The target is the UPF0102 protein HUU30_16570, from Pseudomonadota.

Target sequence: MDTKGWRTPDERRGAPAARRPATKPVGDAAEQRALAHLQRQGLELLERNYRLAGGPRVRGAEIDLILREPDGTLVFVEVRARHDRRAGGAAASVTAAKQRRIVRAAQHYLMRWPRLPPCRFDVVAIDGDHLQWLRAAFDAA

Starting minibinder sequence: SKEAYEQVFKAIIGAAENFLKEIKAAGMTDEGKKIVKQLEKEMKELKKLVEQYGADDPETIYEIQEYHALLVKYMQ

Structure prediction before any mutation:
Amino acid sequence: MDTKGWRTPDERRGAPAARRPATKPVGDAAEQRALAHLQRQGLELLERNYRLAGGPRVRGAEIDLILREPDGTLVFVEVRARHDRRAGGAAASVTAAKQRRIVRAAQHYLMRWPRLPPCRFDVVAIDGDHLQWLRAAFDAA
Amino acid sequence: SKEAYEQVFKAIIGAAENFLKEIKAAGMTDEGKKIVKQLEKEMKELKKLVEQYGADDPETIYEIQEYHALLVKYMQ
């Protein structure tokens, strides 16, 4: 594993928060719980709320958490909360459109890296007091 | 893991395909035509390597990194 030379070259490309609705207090709490859980499992936080600005023909995208495993694997995490599990499940229902947006943001994030690490896409589903970490929940394709 | 290397390969190919679409949509200068030709040729070769040896093969990983560097060069 090699972390030398790792840099974040440009923060200016992040989407301004003004294009999105104000976050709900429950959503912020769910992200904090997800982050705490993942950190207890040994993952290192690299970035929160990474945003890729949209254009006239492309919707913007956001990744809730970007972490790194001890072996250097980047982990792109979507945090889902609330009753989505009962109505088709937060774990089961990251839509194909949402997955594509997350993958697009990850593609952009990876351009910052001079040497690409391996990566994966995880979901943390939170329903009340229950937290479920779904490793490799979806594919970059 | 093998799957993790497959993910980064897919991500880089997707990024390259998006960039190629942008160049072509903007109208191709002589420089743009050269960039497209090189990126497409090397993408085809890289896909063949991954298909034959896997994205986690050390020599294939090296070629993925070289393609990434080329893409970053043209995207800046």

All structures and outcomes here were predicted by computation, and none was measured.

The first trial was Gln7Tyr, in helix 1 of the binder. Gln7 lay against the target's Cys119 and Asp139, hydrogen bonding to Asp139 and to the backbone of Ala140. The change made predicted binding much weaker, so the starting design remained the parent sequence. The variant could not be placed on the target with confidence. A glutamine amide can both donate and accept hydrogen bonds, and a bulky aromatic ring probably could not reproduce that arrangement.

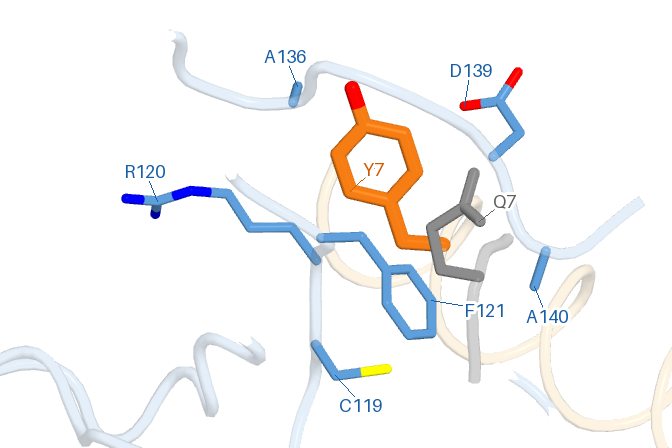
Gln7Tyr near target Cys119, Asp139 and Ala140, with the old side chain in gray, the new one in orange and target residues in blue. Each close-up shows one of several predicted models, with close polar atoms joined by dashes; only those that persist from model to model count as bonds in the text.

Next came Tyr5Trp, at a helix 1 position that rested on the target's Pro118. Set against the parent sequence, the variant was predicted to bind far more tightly, and the change was carried forward. Trp5 covered both Pro117 and Pro118 of the target. Proline rings stack well against aromatic faces, so the likely explanation is that the larger indole spanned a pair of prolines that tyrosine had only partly covered.

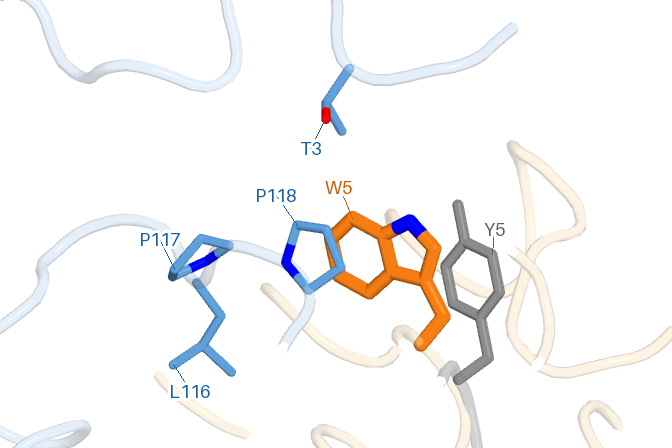
Tyr5Trp beside target Leu116, Pro117 and Pro118.

Tyr62Glu altered a residue in binder helix 3 that had no lasting contact with the target. The result was a gain in predicted affinity, and Glu62 joined Trp5 in the parent sequence. The new carboxylate formed a salt bridge with the target's Arg115. Pairing with that positive charge probably turned an idle position into a useful part of the interface.

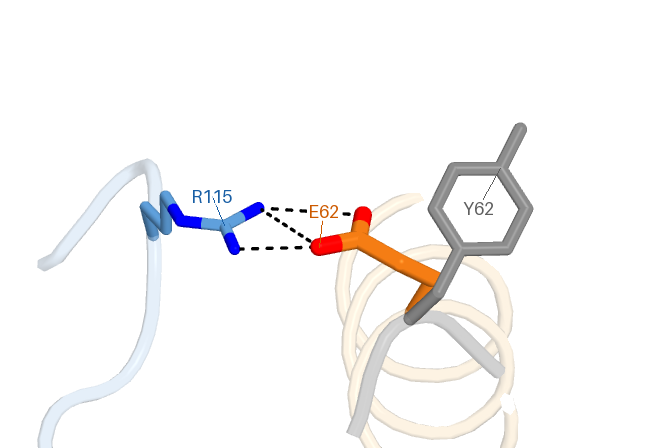
Tyr62Glu with target Arg115.

Back in helix 1, Lys10Met replaced a lysine that formed a salt bridge with the target's Asp139 and touched Ala141. Relative to the parent sequence, the variant was predicted to bind about the same, so Lys10 stayed. Methionine lay against target Ala140 and Ala141. Either this nonpolar contact made up for the lost charge pair, or the salt bridge had contributed little.

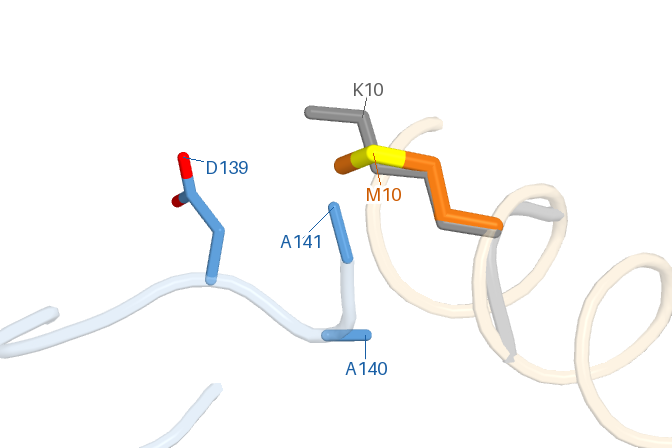
Lys10Met alongside target Asp139, Ala140 and Ala141.

Asn18Glu, farther along helix 1, replaced a hydrogen bond partner of the target's Gln107. In the prediction it left the binder holding on about as tightly, and it was not kept. Glu18 found no consistent partner, while binder Val8 picked up a contact with target Leu110. The Asn18 hydrogen bond therefore looked dispensable, although the added contact could have masked a small cost.

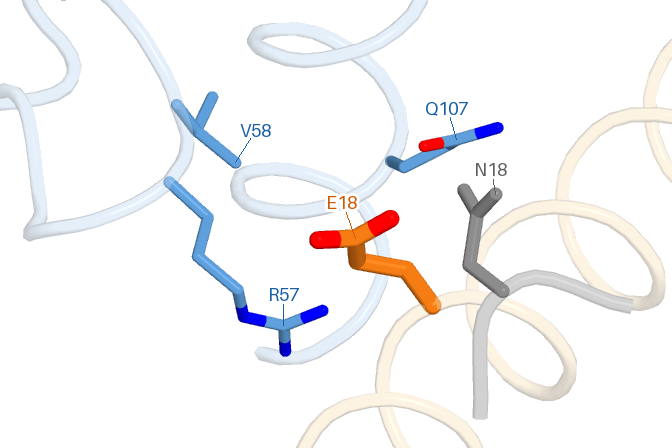
Asn18Glu with target Arg57, Val58 and Gln107.

Gln65Met was tried in helix 3, where Gln65 sat against the target's Arg115 and Leu116 and hydrogen bonded to the Leu116 backbone. The change rendered the modelled binder much less able to bind, and the parent sequence stood. No reliable bound arrangement emerged. Methionine is close to glutamine in size but lacks its amide, which suggests that the hydrogen bond to the target's backbone mattered.

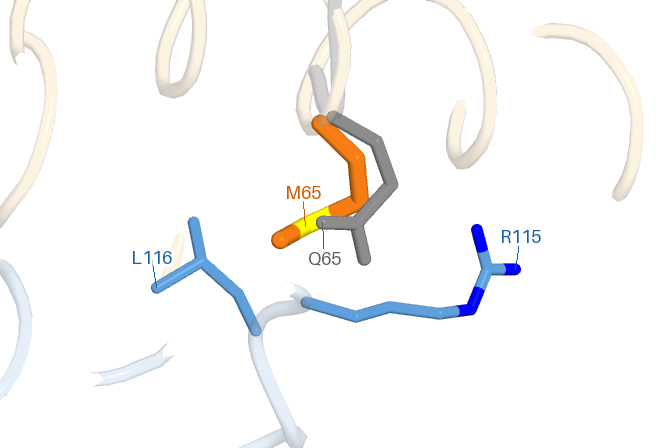
Gln65Met, overlaid on the pose of the parent sequence, near target Arg115 and Leu116.

Val8Lys changed a helix 1 residue that touched the target's Leu116. This made computed binding far weaker, and Val8 was retained. The variant's position on the target was too uncertain to read contacts from. In the parent sequence, however, this site faced a largely nonpolar stretch of the target, where a long, charged side chain would probably be crowded and lose water without finding a countercharge.

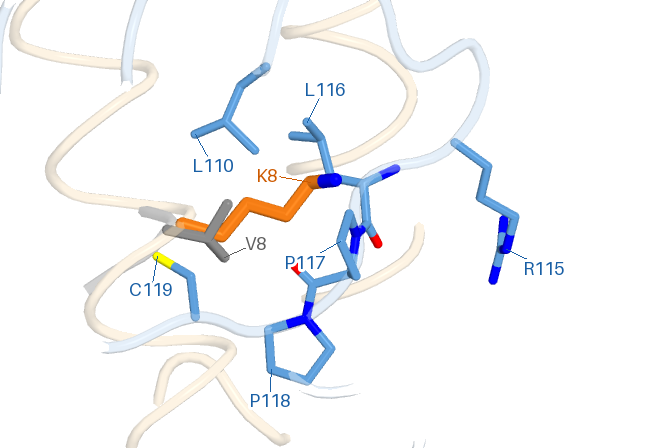
Val8Lys, superimposed on the pose of the parent sequence, among target Leu110, Leu116, Pro117, Pro118 and Cys119.

Glu62Ile returned to the helix 3 residue that paired with the target's Arg115. Of the two sequences, the variant was the weaker predicted binder, so Glu62 stayed. Isoleucine, like the original tyrosine, made no persistent contact with the target. With both an aromatic and an aliphatic residue falling behind glutamate, the negative charge was the likeliest source of its advantage.

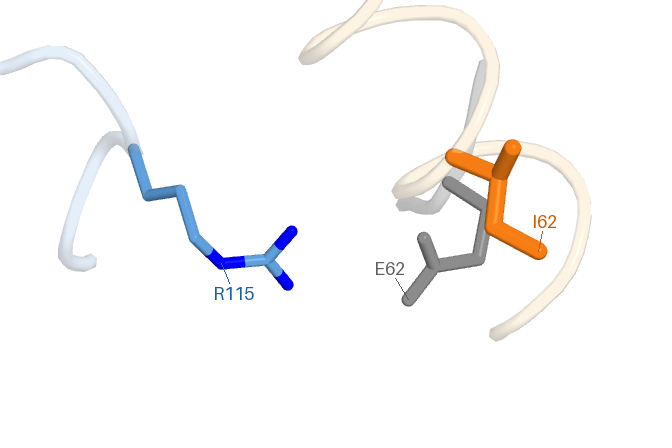
Glu62Ile with target Arg115.

Ile12Leu swapped one isomer for another at a helix 1 position in contact with the target's Leu116. It brought a gain in computed affinity and became part of the parent sequence. Leu12 still touched Leu116, while binder Val8 gained contacts with target Leu110 and Pro117, and a backbone hydrogen bond between binder Ala11 and target Gln107 was lost. Leucine branches farther from the backbone and generally suits helices better, so it may have let this part of helix 1 settle more snugly.

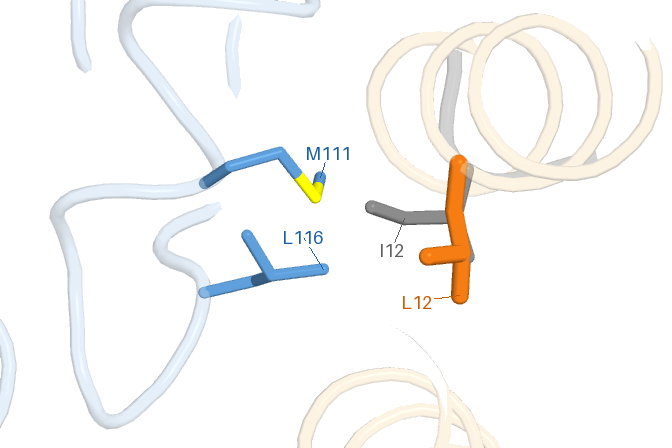
Ile12Leu next to target Met111 and Leu116.

Gln38Asn shortened a side chain in binder helix 2 that had no regular contact with the target. Compared with the parent sequence, it was expected to bind about equally well and was not adopted. Asn38 did not engage the target either, which fitted the outcome. Binder Val72 lost its contact with target Met111, for no evident reason and at no apparent cost.

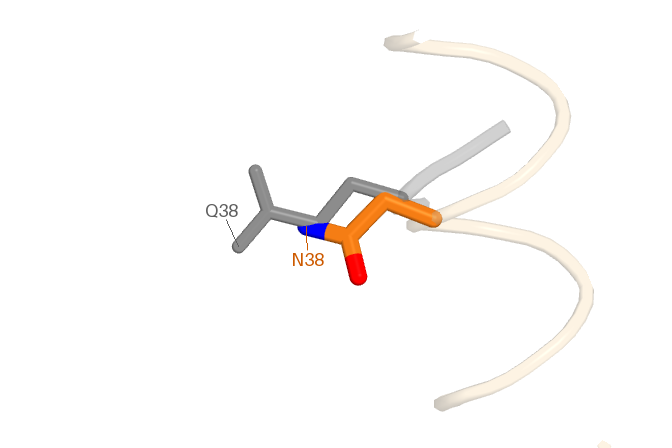
Gln38Asn, with no target residue near enough to be drawn.

His68Phe exchanged one ring for another in helix 3. His68 nestled against the target's Met111 and Leu116 and hydrogen bonded to the backbone of Trp113. The change left the binder gripping far less tightly in the prediction, and His68 was kept. The variant had no dependable placement on the target. Phenylalanine offers a flat surface but lacks histidine's ring nitrogens, so it probably left a target backbone group without a partner, and its extra bulk may have added to the cost.

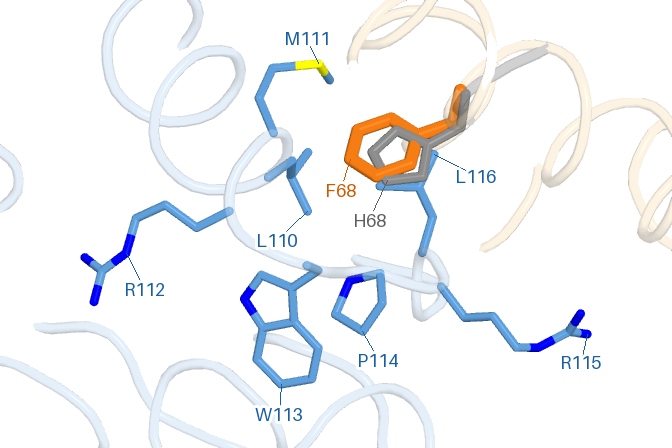
His68Phe, laid over the pose of the parent sequence, near target Met111, Trp113 and Leu116.

Val8Gly removed a helix 1 side chain that by then touched the target's Leu110, Leu116, Pro117, Pro118 and Cys119. The modelled binder came out about equally capable of binding, and the parent sequence kept valine. Gly8 only grazed target Leu116, Pro117 and Cys119, while binder His68 gained a contact with target Arg115. The contacts do not explain why losing so much packing cost so little. Taken with Val8Lys, the trial suggested that keeping charge or excess length out of this site mattered more than filling it.

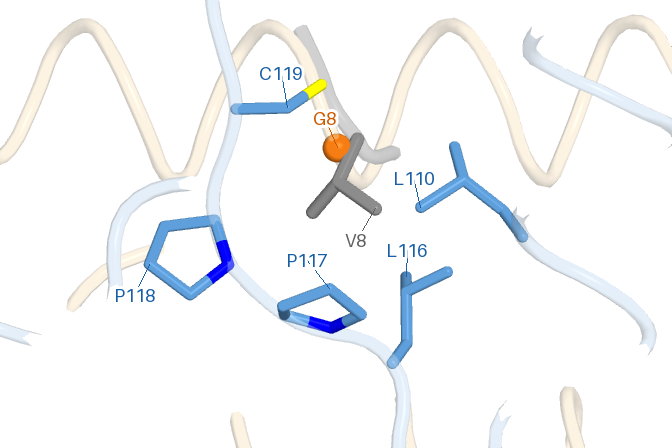
Val8Gly among target Leu110, Leu116, Pro117, Pro118 and Cys119.

Ala15Ser added a hydroxyl to a helix 1 residue that leaned on the target's Gln107. It made predicted binding no different to speak of and was set aside. Ser15 only brushed target Gln107 and Met111, and binder Val72 and Met75 both lost contact with Met111. Those contacts near the end of helix 3 apparently carried little weight.

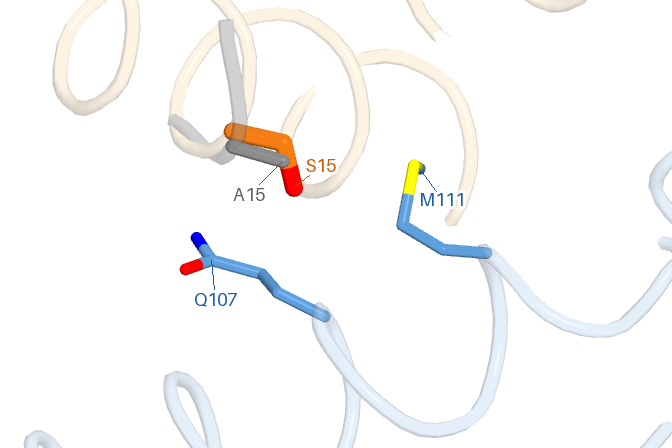
Ala15Ser beside target Gln107 and Met111.

Ala4Glu lay near the start of helix 1, where alanine sat against the target's Pro118 and shared a backbone-to-backbone hydrogen bond with Cys119. The variant showed a large loss in predicted affinity, so Ala4 remained. Glu4 kept the backbone bond, touched target Thr73, Cys119 and Arg120, and added a hydrogen bond to Thr73 and a salt bridge with Arg120. However, it also came close to the target's negatively charged Asp71, the Pro118 contact disappeared, and the binder shifted. Repulsion and displacement probably outweighed the new interactions, a reminder that more contacts need not mean a better fit.

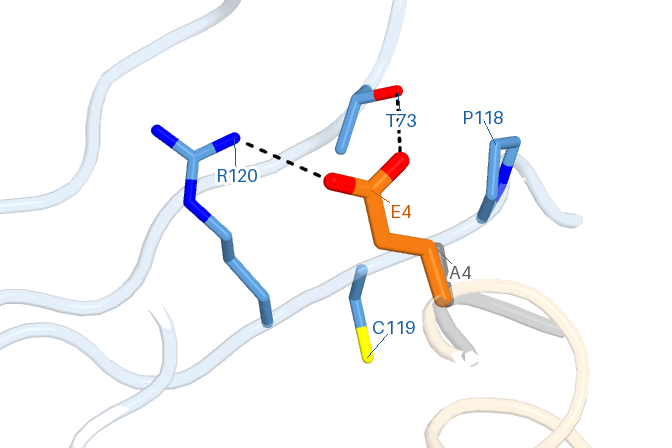
Ala4Glu with target Thr73, Pro118, Cys119 and Arg120.

Ala15Leu put a larger nonpolar side chain at the helix 1 position touching the target's Gln107. Relative to the parent sequence, its computed binding was about the same, and it was not carried forward. Leu15 reached target Gln107, His108 and Met111, and binder Ala11 regained its backbone hydrogen bond to Gln107. In exchange, binder Val8 lost contact with target Pro117, binder Leu12 with target Leu116, and binder Asn18 gave up its hydrogen bond to Gln107. The gains and losses plausibly cancelled.

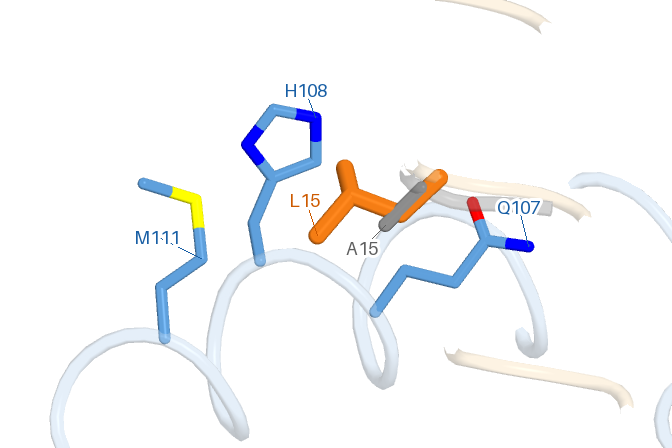
Ala15Leu near target Gln107, His108 and Met111.

Gln65Asp revisited the helix 3 glutamine that lay along the target's Arg115 and Leu116 and bonded to the Leu116 backbone. It was predicted to leave the binder less tightly bound, and Gln65 stayed. Asp65 kept the Arg115 contact and a hydrogen bond to the Leu116 backbone, but no longer packed against Leu116. The retained bond may explain why the loss was milder than with methionine. Glutamine seemed to supply both the polar group and the reach that this site called for.

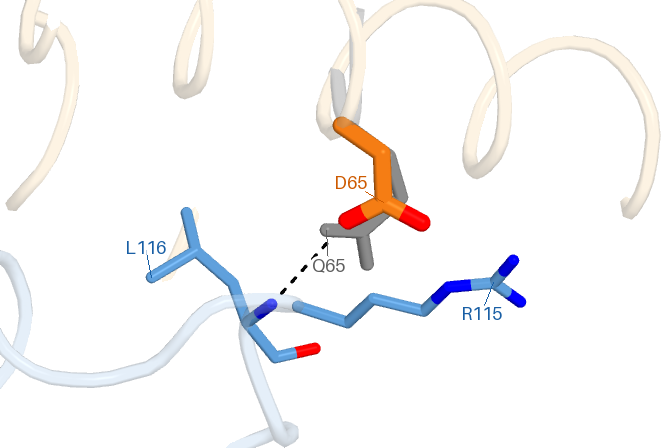
Gln65Asp beside target Arg115 and Leu116.

The best design overall carried Tyr5Trp, Ile12Leu and Tyr62Glu. Its interface was modelled with confidence, and it was predicted to bind far better than the starting design.

Final sequence: SKEAWEQVFKALIGAAENFLKEIKAAGMTDEGKKIVKQLEKEMKELKKLVEQYGADDPETIEEIQEYHALLVKYMQ

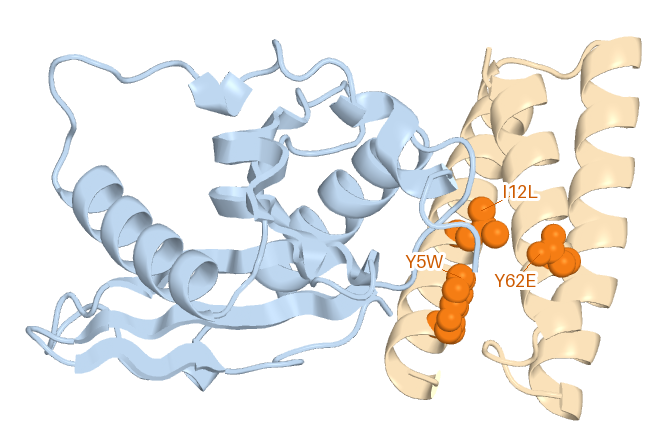
The whole final complex, with the target in pale blue, the binder in pale orange and the side chains that differ from the start as orange spheres.

For this target, the predictions favored a binder that laid helices 1 and 3 across the largely nonpolar stretch from target Leu110 to Cys119 while hydrogen bonding to its backbone. On the binder, they favored tryptophan at position 5 to cover target Pro117 and Pro118, leucine at 12 against target Leu116, and glutamate at 62 to pair with target Arg115. They also favored keeping binder Gln7, Gln65 and His68, whose polar side chains reached the target backbone at Ala140, Leu116 and Trp113, respectively, and a small alanine at position 4, where the two backbones met.

The predictions argued against replacing those backbone-binding side chains with more hydrophobic ones, shortening binder Gln65 to aspartate, or placing glutamate at 4 or lysine at 8. Binder position 8 accepted either valine or glycine, and positions 10, 15, 18 and 38 tolerated the changes tried without any predicted gain.